# Minibinder variants against bacterial flavodoxin

The binder covered a largely acidic surface of bacterial flavodoxin, made of several loops and the adjoining parts of helices, with tyrosines exposed among the carboxylates. The binder itself was an 80-residue helical miniprotein. All structures and binding outcomes here were computed, and none was measured.

Target sequence: MANVGIFFGSDTGNTEKVAVMIASRLGLEAQDIAGLSHDIFDAYDLLILGTPTANYGEMQPDWDYFVPELEEADLTGKKVALFGLGDQIDYPDSYLDAMGDLADLVMQAGGELIGQWPAEGYQFNDSRAFRDGRFIGLALDEDRQPELTEDRVATWLASLGL

Starting binder: GRGGRGSARERREQKREYLENEAPELKERIEEKKERMQELFEKIKNHPEEREKTLAEAKRVRRQYAELFEEAYRRVEAAQ

Predicted structure:
């Protein structure tokens, strides 16, 4: 069985709540990324990483502080599944941009992105997380579509074989 | 044009320039929160047995930091 690590950065708690939901479904615990070093990732074969997008595409502060750790990390041989939270209506030109930026950092560190997600049911104009006709990770919107989150998470985890 | 006046990149650049040129007091408060978060993160690294307590304080600082960022955007919008 793969060792799965779940990590999040969260400001208002919505990303944390989703991370905890994922962890609960897997019988695991979610870890706040704040103050960690990249060597924490060494123990895991699969990383599930969650981030919101702030305002007009800003990275969440704890993830932003962690950027140098990711630039030094070696994720070769690890699979990484991302989930992102954003408001597709109020920020339609930067929906989930931080998840896209995190995806770039993961790939630069050698990680294999998995868990791409279809665009059906979303209303946005542009996203750095939307590539080749799919989201690079699980797309969530607790502001506009909170009632869909549980089913989206369950479907996504099943697609990962979890 | 840049795909309309609401370009996300341009709004981030406007905020940065506003903080540098028009609101040094707000910029200073944002930097103080960033420095405080760095202190708390180092505390977690050096004292993992206090992680839960230190994370609770970090959550409060993160919220304050986010509020200052949103205030910066509100001021930029009001100035237009």
């Amino acid at each position: 069985m793969a060792n799965v690590g779940i990590f999040f950065g969260s400001d208002t708690g919505n990303t944390e709540k989703v991370a905890v939901m994922i962890a609960s479904r897997l019988g695991l615990e979610a870890q706040d990324i704040a103050g960690l070093s990249h060597d924490i990732f060494d123990a895991y074969d699969l990383l599930i990483l969650g981030t919101p997008t702030a305002n007009y595409g800003e990275m969440q502060p704890d993830w932003d502080y962690f950027v140098p750790e990711l630039e030094e990390a070696d994720l070769t041989g690890k699979k990484v599944a991302l989930f992102g939270l954003g408001d597709q209506i109020d920020y339609p030109d930067s929906y989930l941009d931080a998840m896209g930026d995190l995806a770039d950092l993961v790939m630069q560190a050698g990680g294999e992105l998995i868990g791409q997600w279809p665009a059906e049911g979303y209303q946005f104009n542009d996203s750095r997380a939307f590539r080749d006709g799919r989201f690079i990770g699980l797309a969530l919107d607790e502001d506009r579509q909170p009632e869909l989150t549980e089913d989206r998470v369950a479907t996504w985890l099943a697609s990962l074989g979890l | 044009g840049r795909g309309g006046r609401g370009s996300a990149r341009e709004r981030r650049e406007q905020k940065r320039e506003y903080l540098e040129n028009e609101a040094p007091e707000l910029k200073e408060r944002i930097e103080e929160k960033k420095e405080r978060m760095q202190e708390l993160f180092e505390k977690i690294k050096n004292h993992p047995e206090e992680r839960e307590k230190t994370l609770a304080e970090a959550k409060r600082v993160r919220r304050q930091y986010a509020e200052l960022f949103e205030e910066a955007y509100r001021r930029v919008e009001a100035a237009q």

In the starting model, binder helix 1 lay against target Tyr56 and Glu58. Helix 2 covered target Ala34, Gly35, Pro61, Asp62 and Tyr65, while helix 3 ran from target Asp32 and Ser10 to Asn55. Every mutation was made in the binder, on the current lead, which at first was the starting design.

1. Glu70→Asp shortened a helix 3 residue that only grazed target Asn55. The variant scored about level with the current lead and was not kept. Asp70 formed a hydrogen bond to Asn55, which apparently added little by itself.

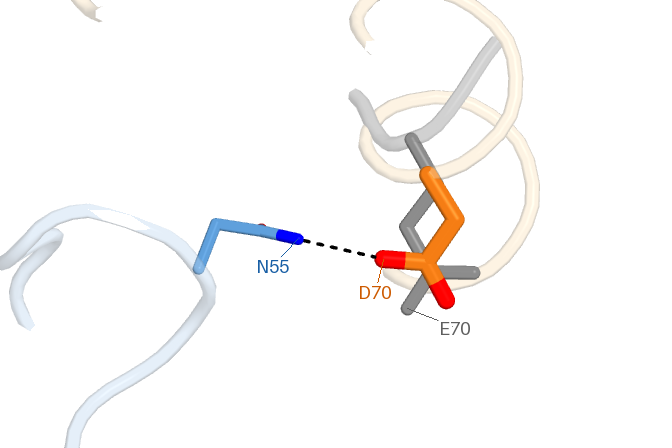
Glu70→Asp beside target Asn55, with the old side chain in gray, the new one in orange and target residues in blue. Each close-up shows one of several predicted models, with close polar atoms joined by dashes; the description keeps to bonds found in a majority of the models.

2. Ala8→Met enlarged a helix 1 residue that rested on target Tyr56. The mutation was predicted to diminish binding sharply and was dropped. The binder could no longer be placed with confidence, possibly because methionine fitted poorly where a methyl group had sat.

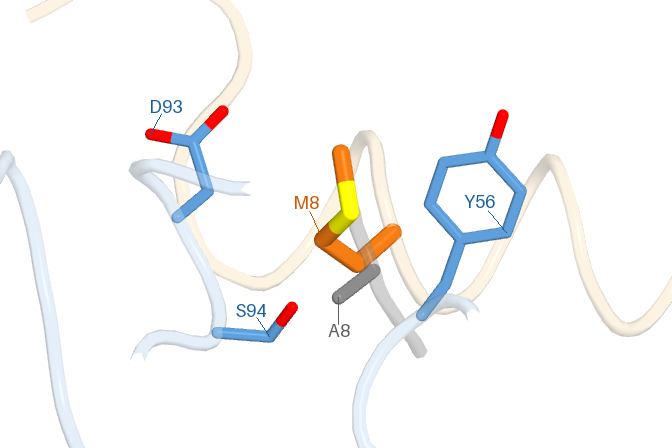
Ala8→Met with target Tyr56, Asp93 and Ser94.

3. Phe41→Arg + Glu42→Arg changed neighbours on helix 2. Phe41 had packed against target Ala34, Gly35, Asp62 and Tyr65, and Glu42 had hydrogen-bonded to that tyrosine. By the model, the variant was far less likely to bind, and it was set aside. No reliable pose emerged, and the effects of the two mutations could not be separated.

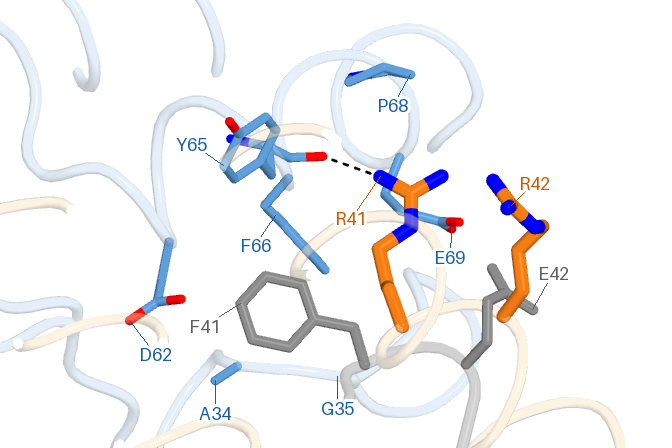
Phe41→Arg + Glu42→Arg with target residues including Ala34, Asp62, Tyr65 and Glu69.

4. Phe41→Val + Ile44→Tyr altered two helix 2 residues that both touched target Ala34 and Gly35. This pair scored far below the current lead and was discarded. The binder's placement was uncertain, so contacts offered no explanation. Valine may have left a gap, or tyrosine may have crowded the target loop.

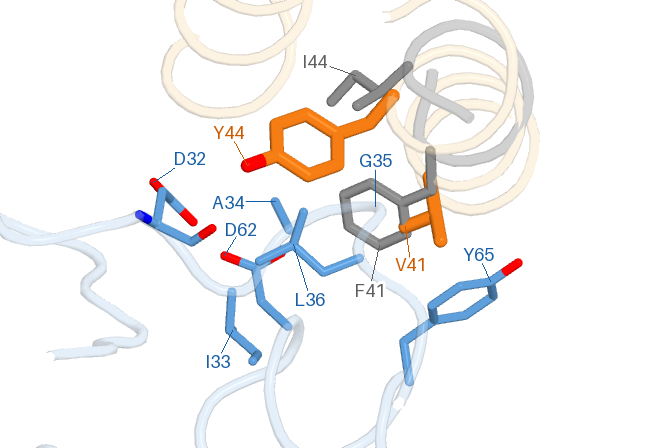
Phe41→Val + Ile44→Tyr, laid onto the earlier design's pose, near target Ala34, Gly35, Asp62 and Tyr65.

5. Arg63→His + Tyr73→Arg were both on helix 3. Arg63 had brushed target Asp11, while Tyr73 had lain against target Asn55, Tyr56 and Glu58, hydrogen-bonding to the last. Predicted binding hardly changed, and the current lead stood. His63 touched target Thr12, and Arg73 reached target Tyr91 and formed a salt bridge with Asp90. Among other shifts, binder Lys15 and Phe69 left target Glu58 for Tyr56 and Asn55, respectively. Gains and losses probably cancelled.

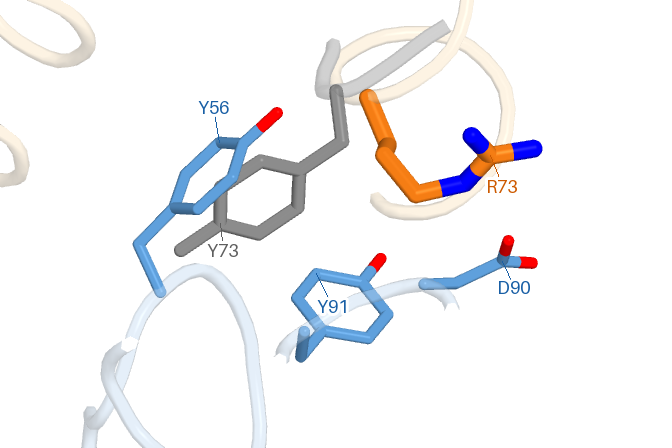
Tyr73→Arg, with the old binder laid onto the new pose, near target Tyr56, Asp90 and Tyr91.

6. Arg11→Met replaced a helix 1 residue that leaned on target Tyr56. The modelled interface improved, and this variant became the current lead. Met11 kept the same contact. A flexible, nonpolar side chain may cover the aromatic ring without the cost of partly burying a charge.

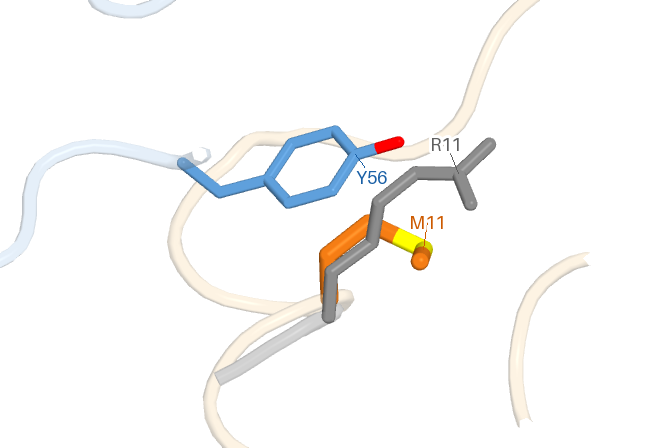
Arg11→Met beside target Tyr56.

7. Phe41→Arg, on its own, replaced the ring lying against target Ala34, Asp62 and Tyr65. It was predicted to boost binding greatly and was carried forward. Arg41 packed against target Gly35, Asp62 and Tyr65, adding a salt bridge to Asp62 and a hydrogen bond to the Pro61 backbone. Elsewhere, binder Arg63 bonded to the target Thr12 backbone, and binder Lys45 lost its salt bridge to target Glu69. Arginine seemed to preserve packing while satisfying polar groups that phenylalanine could not. The loss in variant 3 therefore probably involved Glu42→Arg, although that variant also lacked Met11.

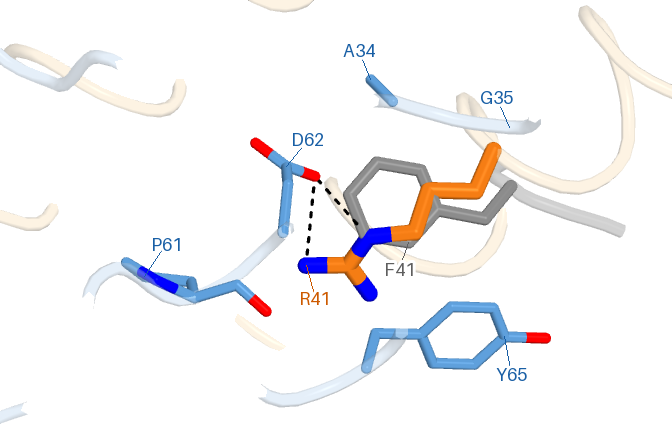
Phe41→Arg among target Ala34, Gly35, Pro61, Asp62 and Tyr65.

8. Phe69→Met + Glu70→Asp changed helix 3, where Phe69 had rested on target Glu58 and Glu70 had scarcely reached target Asn55. The variant scored above the current lead and replaced it. Met69 stayed on Glu58, and Asp70 hydrogen-bonded to Asn55. Binder Arg62 gained contact with target Asp11, while binder Arg12 lost contact with Glu58. Since Asp70 alone had been neutral earlier, the benefit could have come from the more pliable methionine or from the combination.

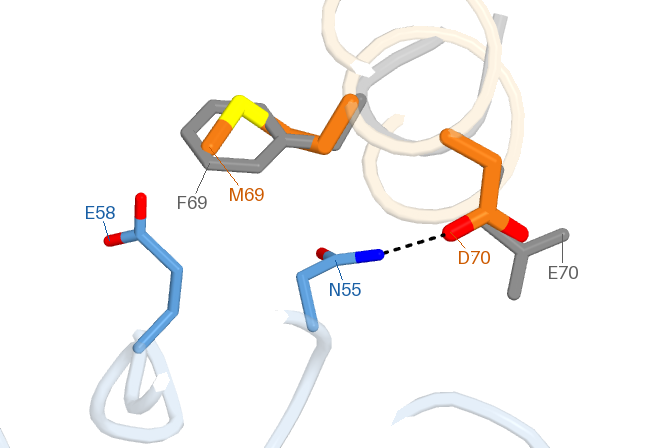
Phe69→Met + Glu70→Asp with target Asn55 and Glu58.

9. Arg5→Asn removed a helix 1 charge that paired with target Asp126 but also sat near target Arg128. By the model, the variant was about as likely to bind as before, and it was not adopted. Asn5 made only glancing contact with Asp126. Losing an attraction and a repulsion together may have left the balance unchanged.

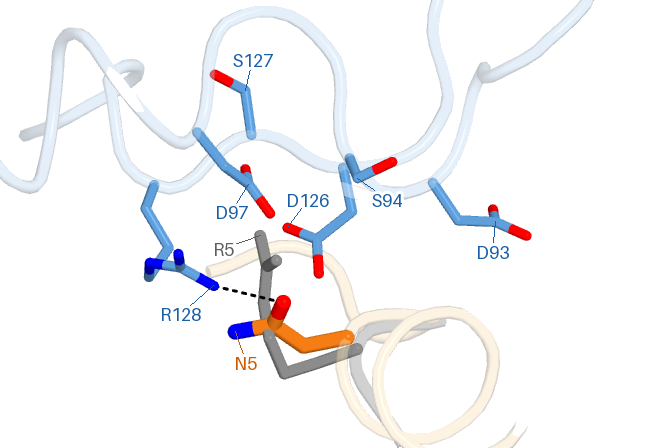
Arg5→Asn near target Asp93, Asp97, Asp126 and Arg128.

10. Arg62→Tyr replaced a helix 3 residue that formed salt bridges with target Asp32 and Asp62, hydrogen-bonded to the Ser10 backbone and touched Asp11. The modelled interface deteriorated badly, so arginine stayed. Tyr62 bonded to target Asp11 and packed against it and Pro61, but both salt bridges were gone, and some helix 2 contacts were lost. A neutral ring was probably a poor substitute for a cation between carboxylates.

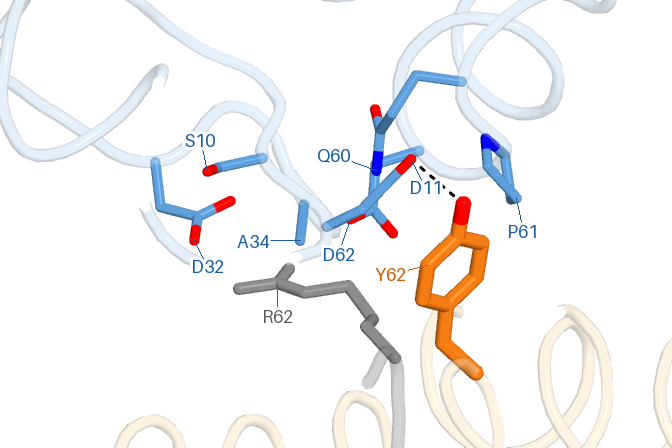
Arg62→Tyr with target Ser10, Asp11, Asp32, Pro61 and Asp62.

11. Tyr73→Met exchanged the ring that contacted target Asn55, Tyr56 and Glu58 and hydrogen-bonded to Glu58. The result scored far below the current lead and was not kept. Met73 touched target Asn55, Tyr56 and Tyr91 but not Glu58. Binder Met69 also lost Glu58, and binder Asp70 lost its bond to Asn55, suggesting that tyrosine had steadied this stretch. Unlike arginine in variant 5, methionine offered no polar contact in return.

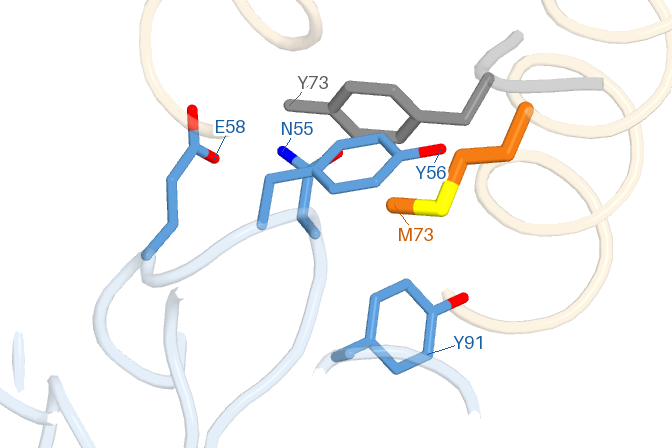
Tyr73→Met with target Asn55, Tyr56, Glu58 and Tyr91.

12. Ala8→Arg + Ile44→Glu put charges where Ala8 had touched target Tyr56 and Ile44 had covered target Ala34 and Gly35. Together they were predicted to diminish binding greatly, and neither was retained. Arg8 made new contacts, including salt bridges to target Asp97 and Asp126, but approached the like charge of target Arg128. Glu44 kept only Gly35. That repulsion, bulk at position 8, or a carboxylate replacing nonpolar packing on an acidic surface could each have contributed.

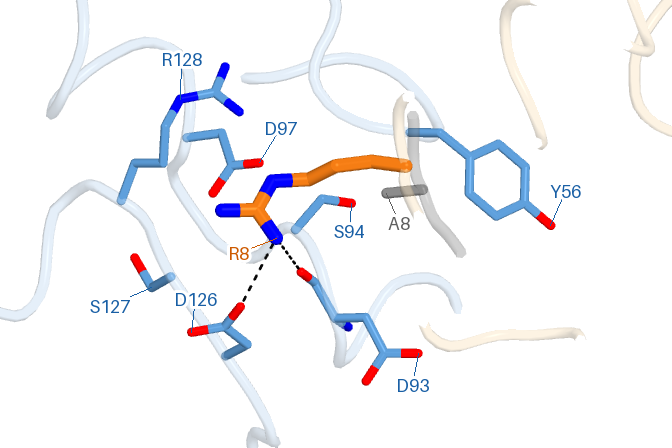
Ala8→Arg with target Tyr56, Asp93, Asp97, Asp126 and Arg128.

13. Arg62→Gln placed a neutral amide at the position that bridged target Asp32 and Asp62. By the model, this variant was much less likely to bind, and the current lead was unchanged. Gln62 hydrogen-bonded to the target Ser10 backbone, Asp11 and Asp62, while binder Lys59 switched from target Glu16 to Asp32. As with tyrosine, hydrogen bonding apparently could not replace arginine's charge and reach.

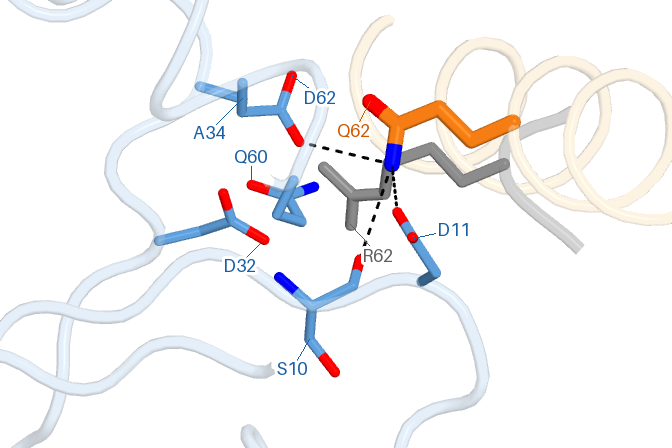
Arg62→Gln with target Ser10, Asp11, Asp32 and Asp62.

14. Arg41→Lys + Glu77→Leu involved helices 2 and 3. Arg41 had engaged target Gly35, Asp62, Tyr65 and the Pro61 backbone, and Glu77 had packed against and hydrogen-bonded to target Tyr56. The modelled interface deteriorated, and the pair was dropped. Lys41 kept the Asp62 salt bridge but not the backbone bond, Leu77 hardly reached Tyr56, and binder Gln38 lost its bond to target Tyr65. Lost hydrogen bonds at either site could have accounted for the decline.

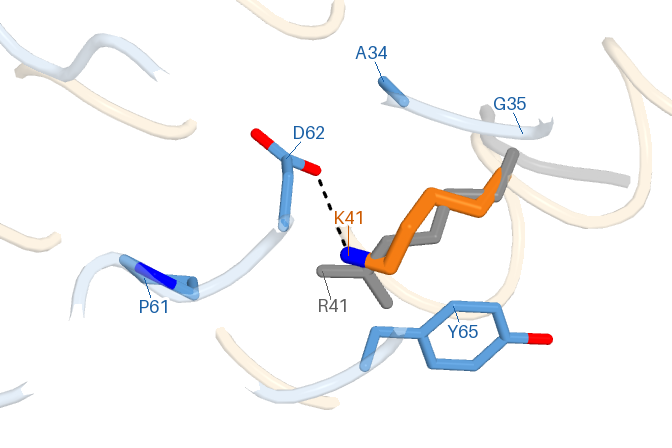
Arg41→Lys among target Ala34, Gly35, Pro61, Asp62 and Tyr65.

15. Ser7→Asn changed a helix 1 residue in marginal contact with target Asp93. It scored about the same as the current lead and was not carried forward. Asn7 had no consistent partner on the target, as might be expected at the rim of the interface.

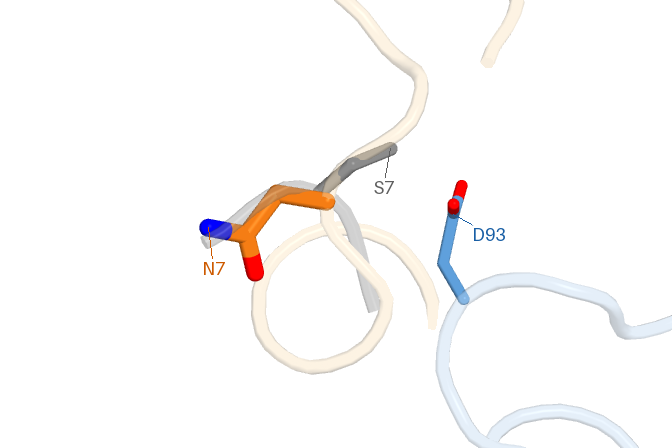
Ser7→Asn near target Asp93.

16. Arg63→Leu replaced a helix 3 residue that skimmed target Asp11 and Thr12. Predicted binding held steady, and the current lead remained. Leu63 rested on Thr12, as histidine had in variant 5, suggesting that neither this contact nor the charge mattered much.

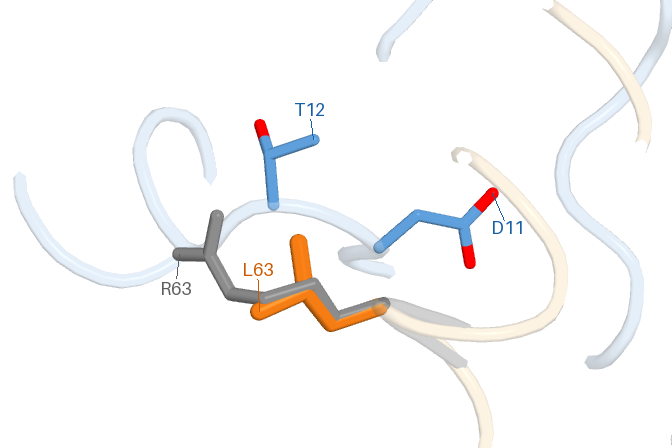
Arg63→Leu beside target Asp11 and Thr12.

The best design overall was variant 8, carrying Arg11→Met + Phe41→Arg + Phe69→Met + Glu70→Asp. It scored far above the starting binder, and its interface was predicted with confidence.

Final binder: GRGGRGSAREMREQKREYLENEAPELKERIEEKKERMQELREKIKNHPEEREKTLAEAKRVRRQYAELMDEAYRRVEAAQ

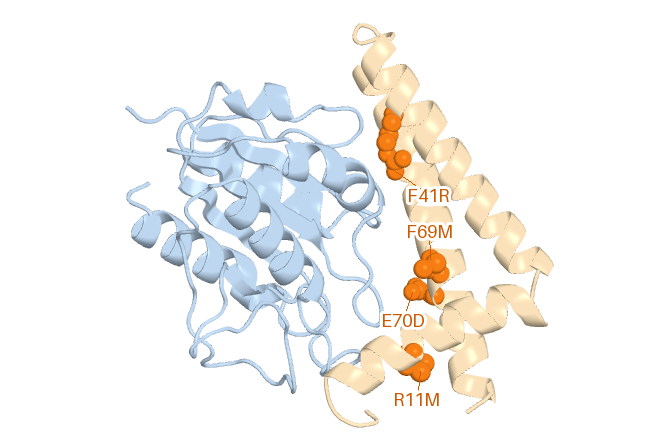
The final complex, with the target in pale blue, the binder in pale orange and side chains that differ from the start as orange spheres.

The predictions favored arginines at binder positions 41 and 62, both paired with target Asp62 and both hydrogen-bonded to target backbone, with Arg62 also engaging target Asp32. Over the target loop from Asn55 to Glu58, they favored a mix of packing and hydrogen bonding: methionine at binder position 11, tyrosine at 73, and Met69 together with Asp70. A small alanine at 8 was best retained. So were nonpolar Ile44 and the glutamates at 42 and 77, although these were changed only alongside other mutations. Binder positions 5, 7 and 63 tolerated the substitutions tried.

The changes to avoid, by the model, were a neutral residue at binder position 62, a long side chain at 8, and a nonpolar replacement at 73. Extra salt bridges did not guarantee a gain on this acidic target. Positive charge appeared most useful where a single side chain could pack, pair with a carboxylate and bond to the backbone.